The target is a HicB family antitoxin from a type II toxin-antitoxin system, and the sequence used here may be only one domain of it. The binding site spans a helical face, the strands beside it, and loops near both ends of the chain.

Target sequence: MKLTVDIHKGEKFFIARVPELGVTTQGKTRQEAKKNLKEAVQLHLESMVEYMIEKGNVKFSNNRVISLSK

The binder is a 124-residue nanobody with three variable loops, CDR1 to CDR3. Residues are numbered sequentially along each chain, not by an antibody scheme.

Starting binder: QVQLVESVGGLVQPGDSLRLSCAASGPDLIILLTAWFRQVPGKEREFVSHILSTGKAGYADSVEGRFTISRDSAKRTVYLQMNTLAPEDTAAYYCAALAVLFSDGTISEPYLSWGQGTLVTVSS

Predicted complex (target, then binder):
Amino acid sequence: MKLTVDIHKGEKFFIARVPELGVTTQGKTRQEAKKNLKEAVQLHLESMVEYMIEKGNVKFSNNRVISLSK
Amino acid sequence: QVQLVESVGGLVQPGDSLRLSCAASGPDLIILLTAWFRQVPGKEREFVSHILSTGKAGYADSVEGRFTISRDSAKRTVYLQMNTLAPEDTAAYYCAALAVLFSDGTISEPYLSWGQGTLVTVSS
């Protein structure tokens, strides 16, 4: 699964989004919009990983680590 | 890109305690979880413990009740407190971080990054 980072300037603010996650943020500068997007993406991915561990879809064995798609 | 720096291990006596640390650094990264593994020469690397950024933790049966994993988000550091150490705990201990790179064009697929390893020896 590939996630796209799209950052562009709107009329007053920079818009940052990851369409595949349905996450959109904004900021006064490109850097601010990116920072806000990074934070939102982190929360989203952490929730997905926690859910997958809870459901047994992520296993720790030897050097095999973590599939986000099972 | 992701750098993990582990504390120095040590030589201890049975029943002693030791705390390991793993500090993460690097720009434009998201760490989803941190884990500890250990390896005795000639054997496969064995899972020890993991912790999510939320603080939720898990342990291998062999260490549950004796080892505690924790994190300090301000320092981006994860700790492994090892109590009641026994000769069977002698191993090279590795921290690992599940991370993605966050860039302008894309977010990388999750990958596991490893520390260099630190030796813990519990003598008899």

All structures and binding effects here come from computation, not experiment. Each variant is built on, and compared with, the best design so far, called the baseline.

## Variant 1

Which word fits the predicted binding of F102A/S103R: stronger or weaker? Weaker.

In the baseline, F102 of the binder's CDR3 nestles among target V5, K34, L37, K38 and V41, while binder S103 only grazes target V5. The variant cannot be placed reliably on the target. Losing a large hydrophobic anchor is a plausible cause, though the added arginine may contribute. Neither swap is kept.

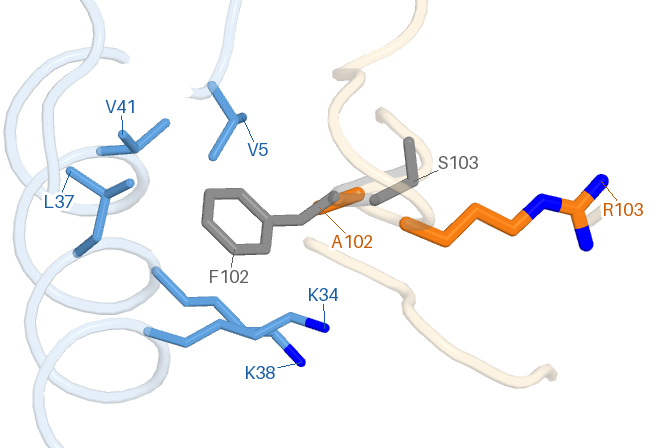
F102A/S103R beside target V5, K34, L37, K38 and V41, with old side chains gray, new ones orange and target residues blue. In every panel, a dashed line is a polar contact in that particular model; the text follows the consensus of the predictions, so the two can differ.

## Variant 2

What is expected to happen to binding when the binder carries L52F/T106E? It probably improves.

In CDR2, L52 rests against target E50, whereas the larger F52 also covers target E46 and V49. In CDR3, T106 hydrogen-bonds to the backbone of target L3, while E106 instead forms a salt bridge with target K2. Broader coverage and complementary charge could both help. This variant becomes the baseline.

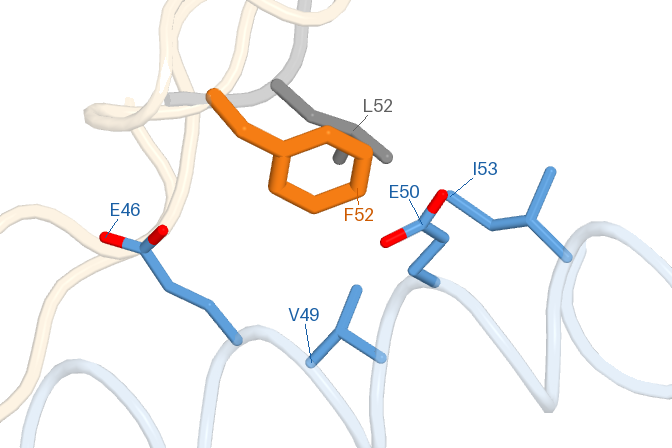
L52F beside target E46, V49, E50 and I53.

## Variant 3

True or false: L32P/E106R/E109Q/L112E is predicted to outbind the baseline. False; it is predicted to underperform.

In CDR3, E112 gains a salt bridge with target R64, but R106 loses the one with target K2, offering a positive charge where a negative one paired well. Binder G105 also loses its backbone hydrogen bond to target V5. Binder P32 and Q109 keep their predecessors' contacts. The losses near the target's N-terminus may outweigh the gain, and the baseline stands.

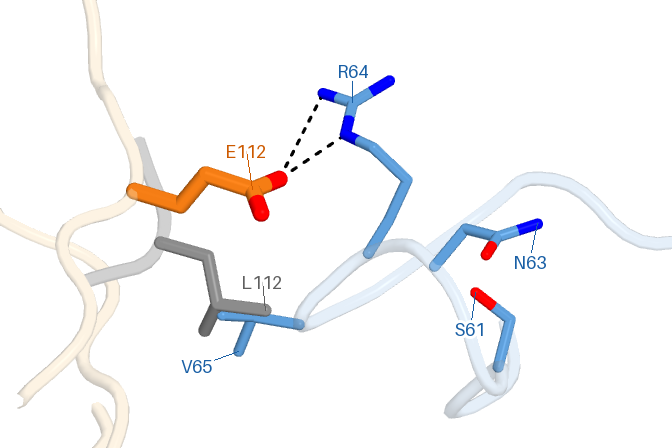
L112E beside target S61, N63, R64 and V65.

## Variant 4

Is predicted binding lower or higher after D28W/L32Q? Much lower.

Both positions lie in CDR1. In the baseline, D28 only brushes target K38, while L32 lies against target L45 and E46. No dependable bound structure emerges for the variant. A polar glutamine may suit the leucine's surroundings poorly, or the tryptophan may be too bulky. Both swaps are dropped.

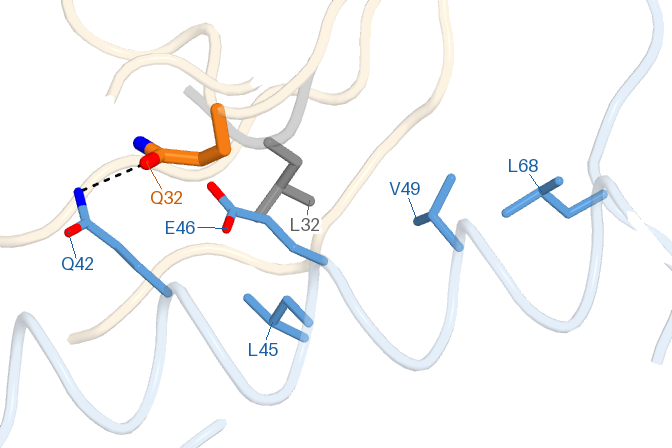
L32Q beside target Q42, L45, E46, V49 and L68.

## Variant 5

Is the modelled binding of S53G/S103T/G105S/I107V stronger or weaker? Stronger.

In CDR2, G53 gives up a side-chain hydrogen bond to target E46 but keeps the backbone one. In CDR3, T103 touches the target only lightly, and S105 and V107 preserve the backbone pairing with target V5 and L3. The smaller V107 no longer reaches the side chains of target V5 and V41, but binder V100 now meets target L45, and binder D104 settles against target K34.

The loop may sit more comfortably, although the contacts single out no swap. All four enter the baseline.

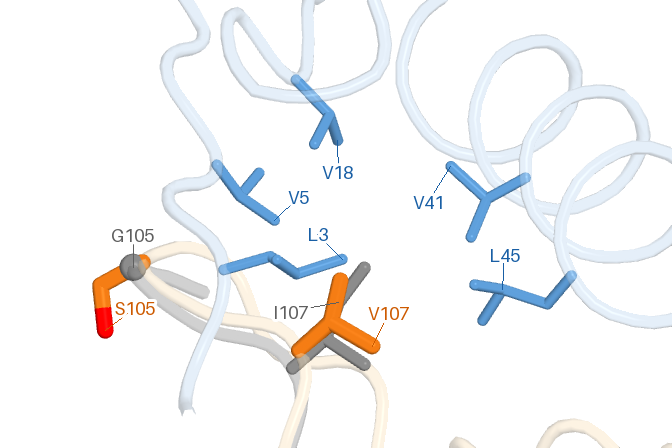
I107V and G105S beside target L3, V5, V18, V41 and L45.

## Variant 6

How is binding expected to respond to I30H/G53R/L98I/D104E? It probably deteriorates sharply.

Binder H30 still meets target K38 and Q42, binder E104 retains the salt bridges with target R30 and K34, and binder R53 adds one with target E46. However, binder I98 shifts from target V49 to I66, binder F102 loses target V5 and K34, and binder L33 loses target F60. An extra charge pair apparently cannot offset the disturbed packing. The baseline is unchanged.

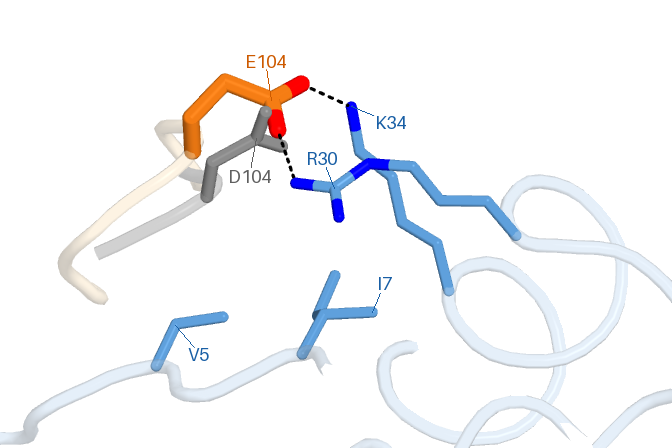
D104E beside target V5, I7, R30 and K34.

## Variant 7

True or false: F102Y/E109Y should bind better than the baseline in the model. False; it should bind less well.

Binder Y102 keeps the phenylalanine's partners and adds hydrogen bonds to the backbone of target K34 and K38. Binder Y109 meets target M1 just as the glutamate does. These contacts do not explain the decline, though burying a hydroxyl can cost more than its hydrogen bonds repay. Neither swap is kept.

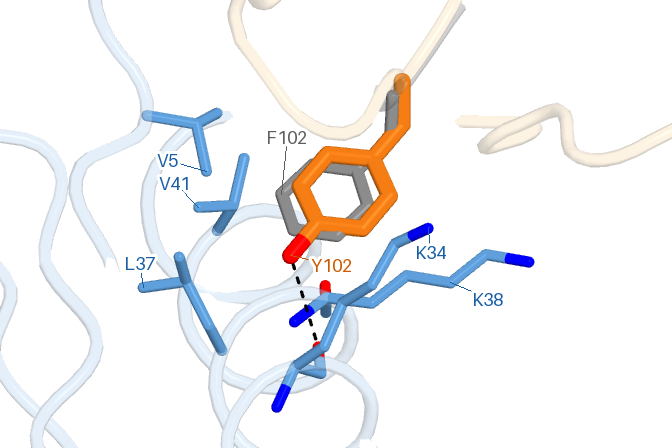
F102Y beside target V5, K34, L37, K38 and V41.

## Variant 8

Does L98R/S108N leave predicted binding lower or higher? Lower.

Near the start of CDR3, L98 rests against target V49, but R98 finds no lasting partner. Binder position 108 stays peripheral with either residue. CDR1 also loses contacts with target Q42 and E46. A charged side chain is probably a poor substitute beside a hydrophobic valine, and the baseline holds.

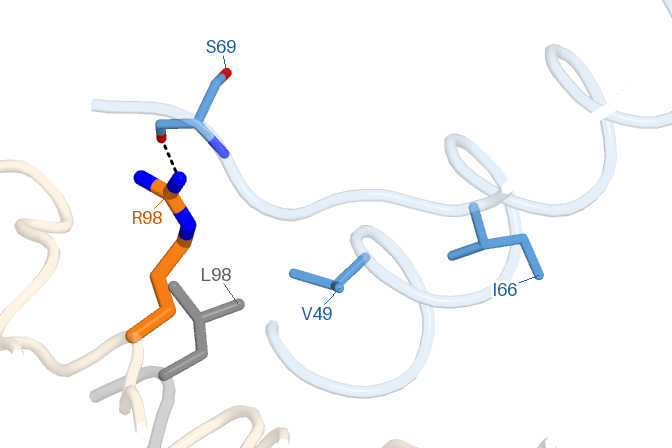
L98R beside target V49, I66 and S69.

## Variant 9

Stronger or weaker: which describes the computed binding of L98I/T103R? Weaker.

Binder I98 leaves target V49 and merely skims target V65, suggesting that shape matters here as well as hydrophobicity. Binder R103 makes little contact, and its neighbor D104 loses the salt bridge with target R30. The arginine may be unwelcome so near target R30 and K34, both positively charged. Both swaps are discarded.

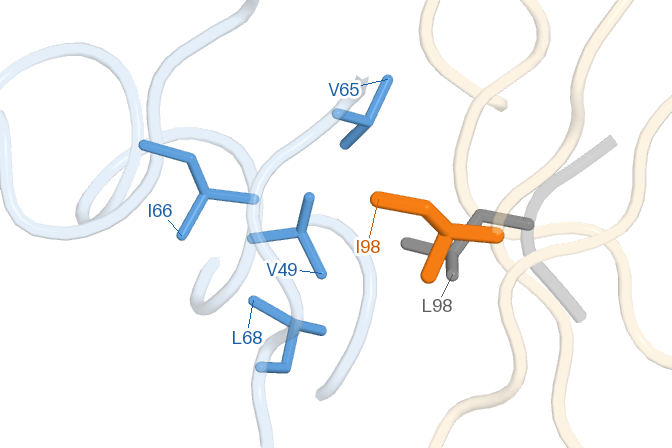
L98I beside target V49, V65, I66 and L68.

## Variant 10

What does the model suggest for binding with L33K/L98I? It probably worsens.

In CDR1, L33 lies against target F60, whereas K33 turns to target I53. Binder I98 again misses target V49, this time meeting L68. Both leucines thus lose their hydrophobic partners, and the new contacts seem not to compensate. The baseline stays.

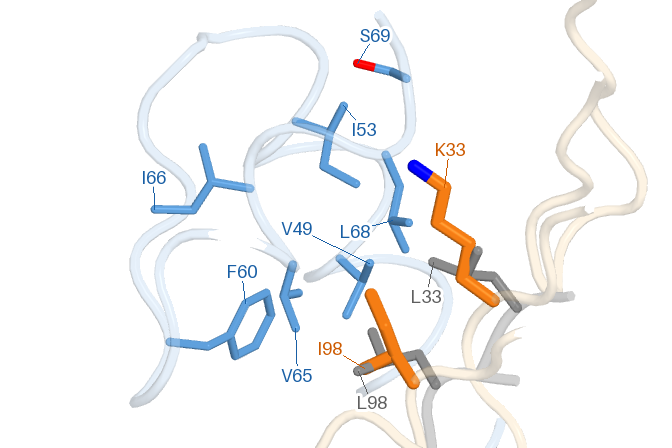
L98I and L33K beside target V49, I53, F60, V65, I66, L68 and S69.

## Variant 11

True or false: S105G/E106T is expected to beat the baseline at binding. False; it is expected to fall far short.

Both swaps restore starting residues in CDR3. Binder G105 keeps the backbone hydrogen bond to target V5, but T106 loses the salt bridge with target K2 and only brushes that strand. The missing charge pair is the visible explanation, though glycine's flexibility could also matter. Binder S105 and E106 remain.

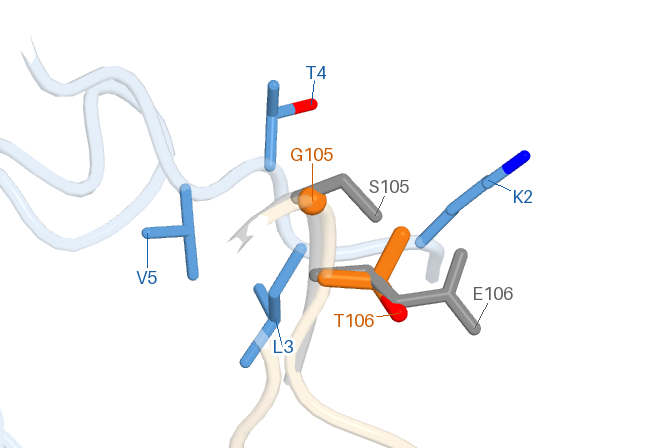
E106T and S105G beside target K2, L3, T4 and V5.

## Variant 12

Is computed binding lower or higher with F102V/E106R/E109H/Y111M? Lower.

All four swaps lie in CDR3. The small V102 retains target K38 but loses V5, K34 and L37. Binder R106 forfeits the salt bridge with target K2, and binder H109 loses its predecessor's hydrogen bond to target M1. Binder position 111 stays off the interface. The loop appears to loosen in several places, and nothing carries forward.

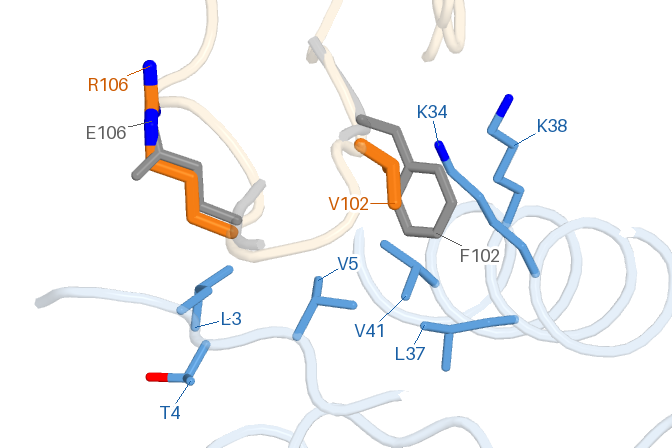
F102V and E106R beside target L3, T4, V5, K34, L37, K38 and V41.

## Variant 13

Would H50R/F102W make predicted binding stronger or weaker? Much weaker.

In CDR2, H50 touches target F60, while R50 moves to target I53. Binder W102 occupies the phenylalanine's pocket, gaining target V41 but losing K34, and nearby binder D104 loses its salt bridge with target R30. The larger ring may displace the loop, although the arginine could share the blame. The baseline is retained.

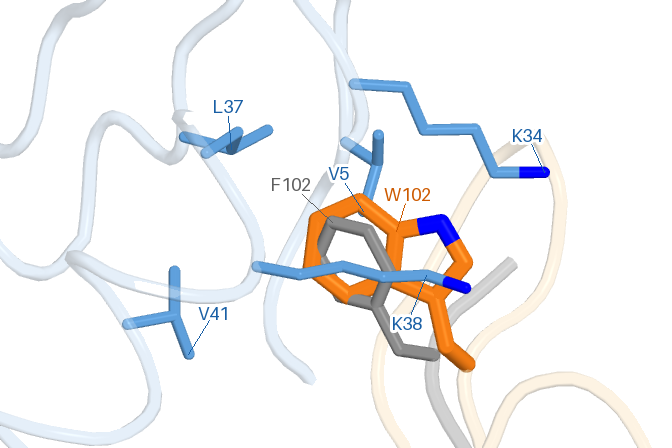
F102W beside target V5, K34, L37, K38 and V41.

## Variant 14

What is the predicted effect of L98F/D104F on binding? It probably declines.

Binder F98 keeps target V49 and also reaches V65. Binder F104 spreads over target I7, R30, Q31 and K34, but cannot form the aspartate's salt bridges with R30 and K34. Binder V100 also loses target L45. Added surface contact seems a poor trade for charge pairing at this basic patch. Neither swap is adopted.

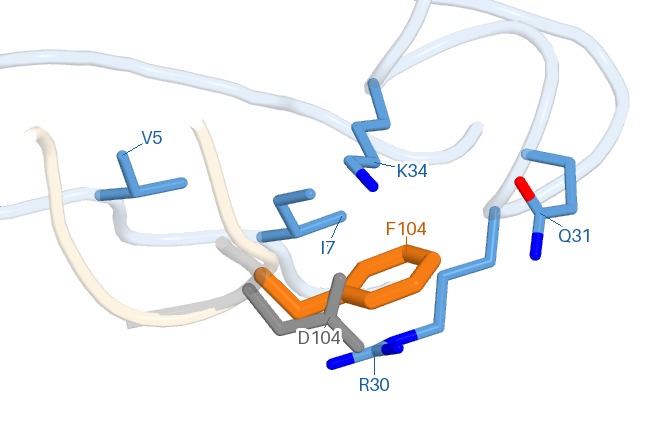
D104F beside target V5, I7, R30, Q31 and K34.

## Variant 15

True or false: L32F/Y111R would outperform the baseline in modelled binding. False; it would underperform.

In CDR1, F32 keeps target L45 and E46 and extends to V49, while binder L98 loses its own contact with V49. The ring may simply crowd out a useful neighbor. Binder position 111 has no stable target contact before or after, so any effect there is probably indirect. The baseline stands.

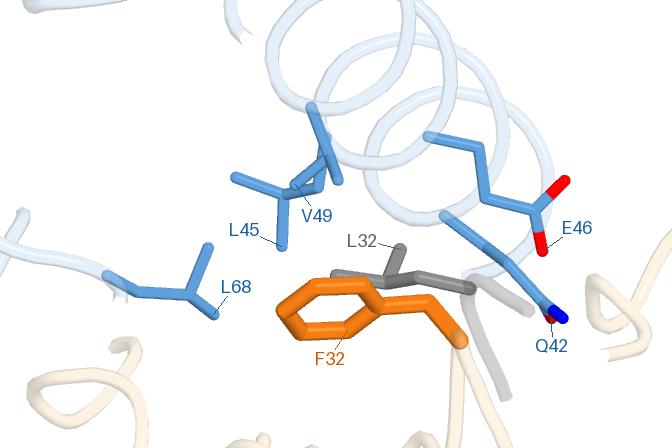
L32F beside target Q42, L45, E46, V49 and L68.

## Variant 16

After I30H/I31T, is expected binding lower or higher? Far lower.

In CDR1, I30 lies against target K38 and Q42; H30 keeps K38 but trades packing against Q42 for a hydrogen bond. Binder T31 preserves the backbone bond to target Q42, while binder F102 shifts from target K34 toward V41. These modest changes hardly explain so large a drop, though both swaps make CDR1 less hydrophobic. Both are dropped.

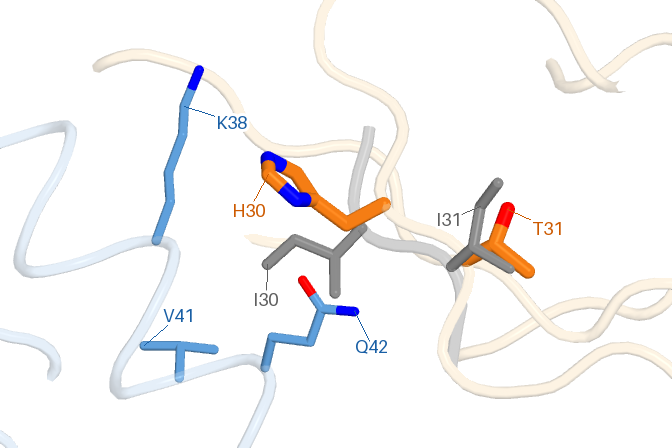
I30H and I31T beside target K38, V41 and Q42.

## Variant 17

Which word suits the predicted binding of D28G/T54S: stronger or weaker? Stronger.

In CDR1, G28 gives up the salt bridge that D28 makes with target K34 in this baseline. In CDR2, T54 only grazes target E46, whereas S54 hydrogen-bonds to target E50. Binder K56 gains a salt bridge with target E54, and binder A35 meets target F60, though a few other contacts lapse. The smaller residues may let the loops settle better against the helix. Both swaps are kept.

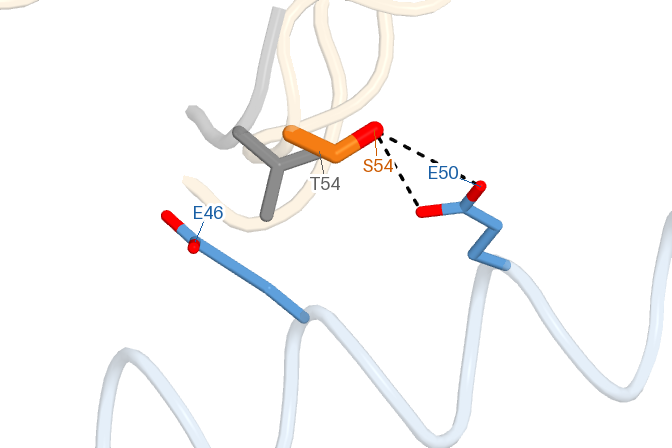
T54S beside target E46 and E50.

## What the target favors

The best design overall carries D28G/L52F/S53G/T54S/S103T/G105S/T106E/I107V. It is predicted to bind far better than the starting binder, with moderate confidence in the modelled interface.

Final binder: QVQLVESVGGLVQPGDSLRLSCAASGPGLIILLTAWFRQVPGKEREFVSHIFGSGKAGYADSVEGRFTISRDSAKRTVYLQMNTLAPEDTAAYYCAALAVLFTDSEVSEPYLSWGQGTLVTVSS

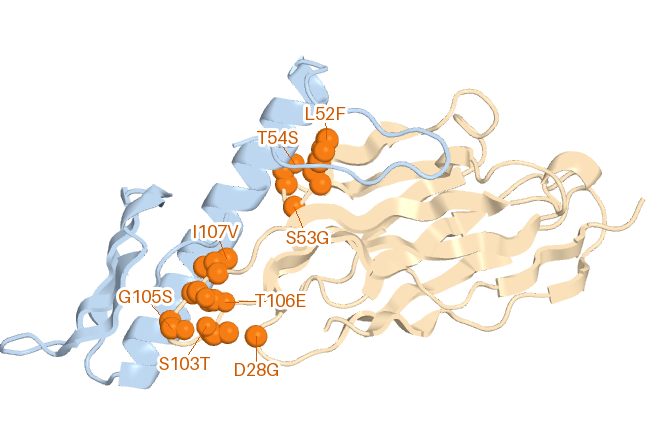
The whole final complex, with the target pale blue, the binder pale orange and side chains that differ from the start as orange spheres.

Because the swaps come in groups, each preference is an inference. In CDR3, the predictions favor phenylalanine at 102, among target V5, K34, L37 and K38, with acidic residues nearby: D104 for target R30 and K34, and E106 for target K2. Binder S105 and V107 pair backbone to backbone with target V5 and L3.

Along the helical face, the predictions favor aliphatic side chains: binder I30 against target K38 and Q42, L32 and L98 around target L45 and V49, and L33 against target F60. In CDR2, they favor an aromatic F52 over target E50 and I53, small residues at 53 and 54, and K56 opposite target E54.

The predictions discourage shrinking, enlarging or hydroxylating binder F102, removing the negative charge at 104 or 106, and placing arginine at 103. Variants that replace binder I30, L32, L33 or L98 also fare worse, even with hydrophobic substitutes at 32 or 98. A new salt bridge or hydrogen bond is no guarantee of better predicted binding, especially when existing contacts are lost along the way.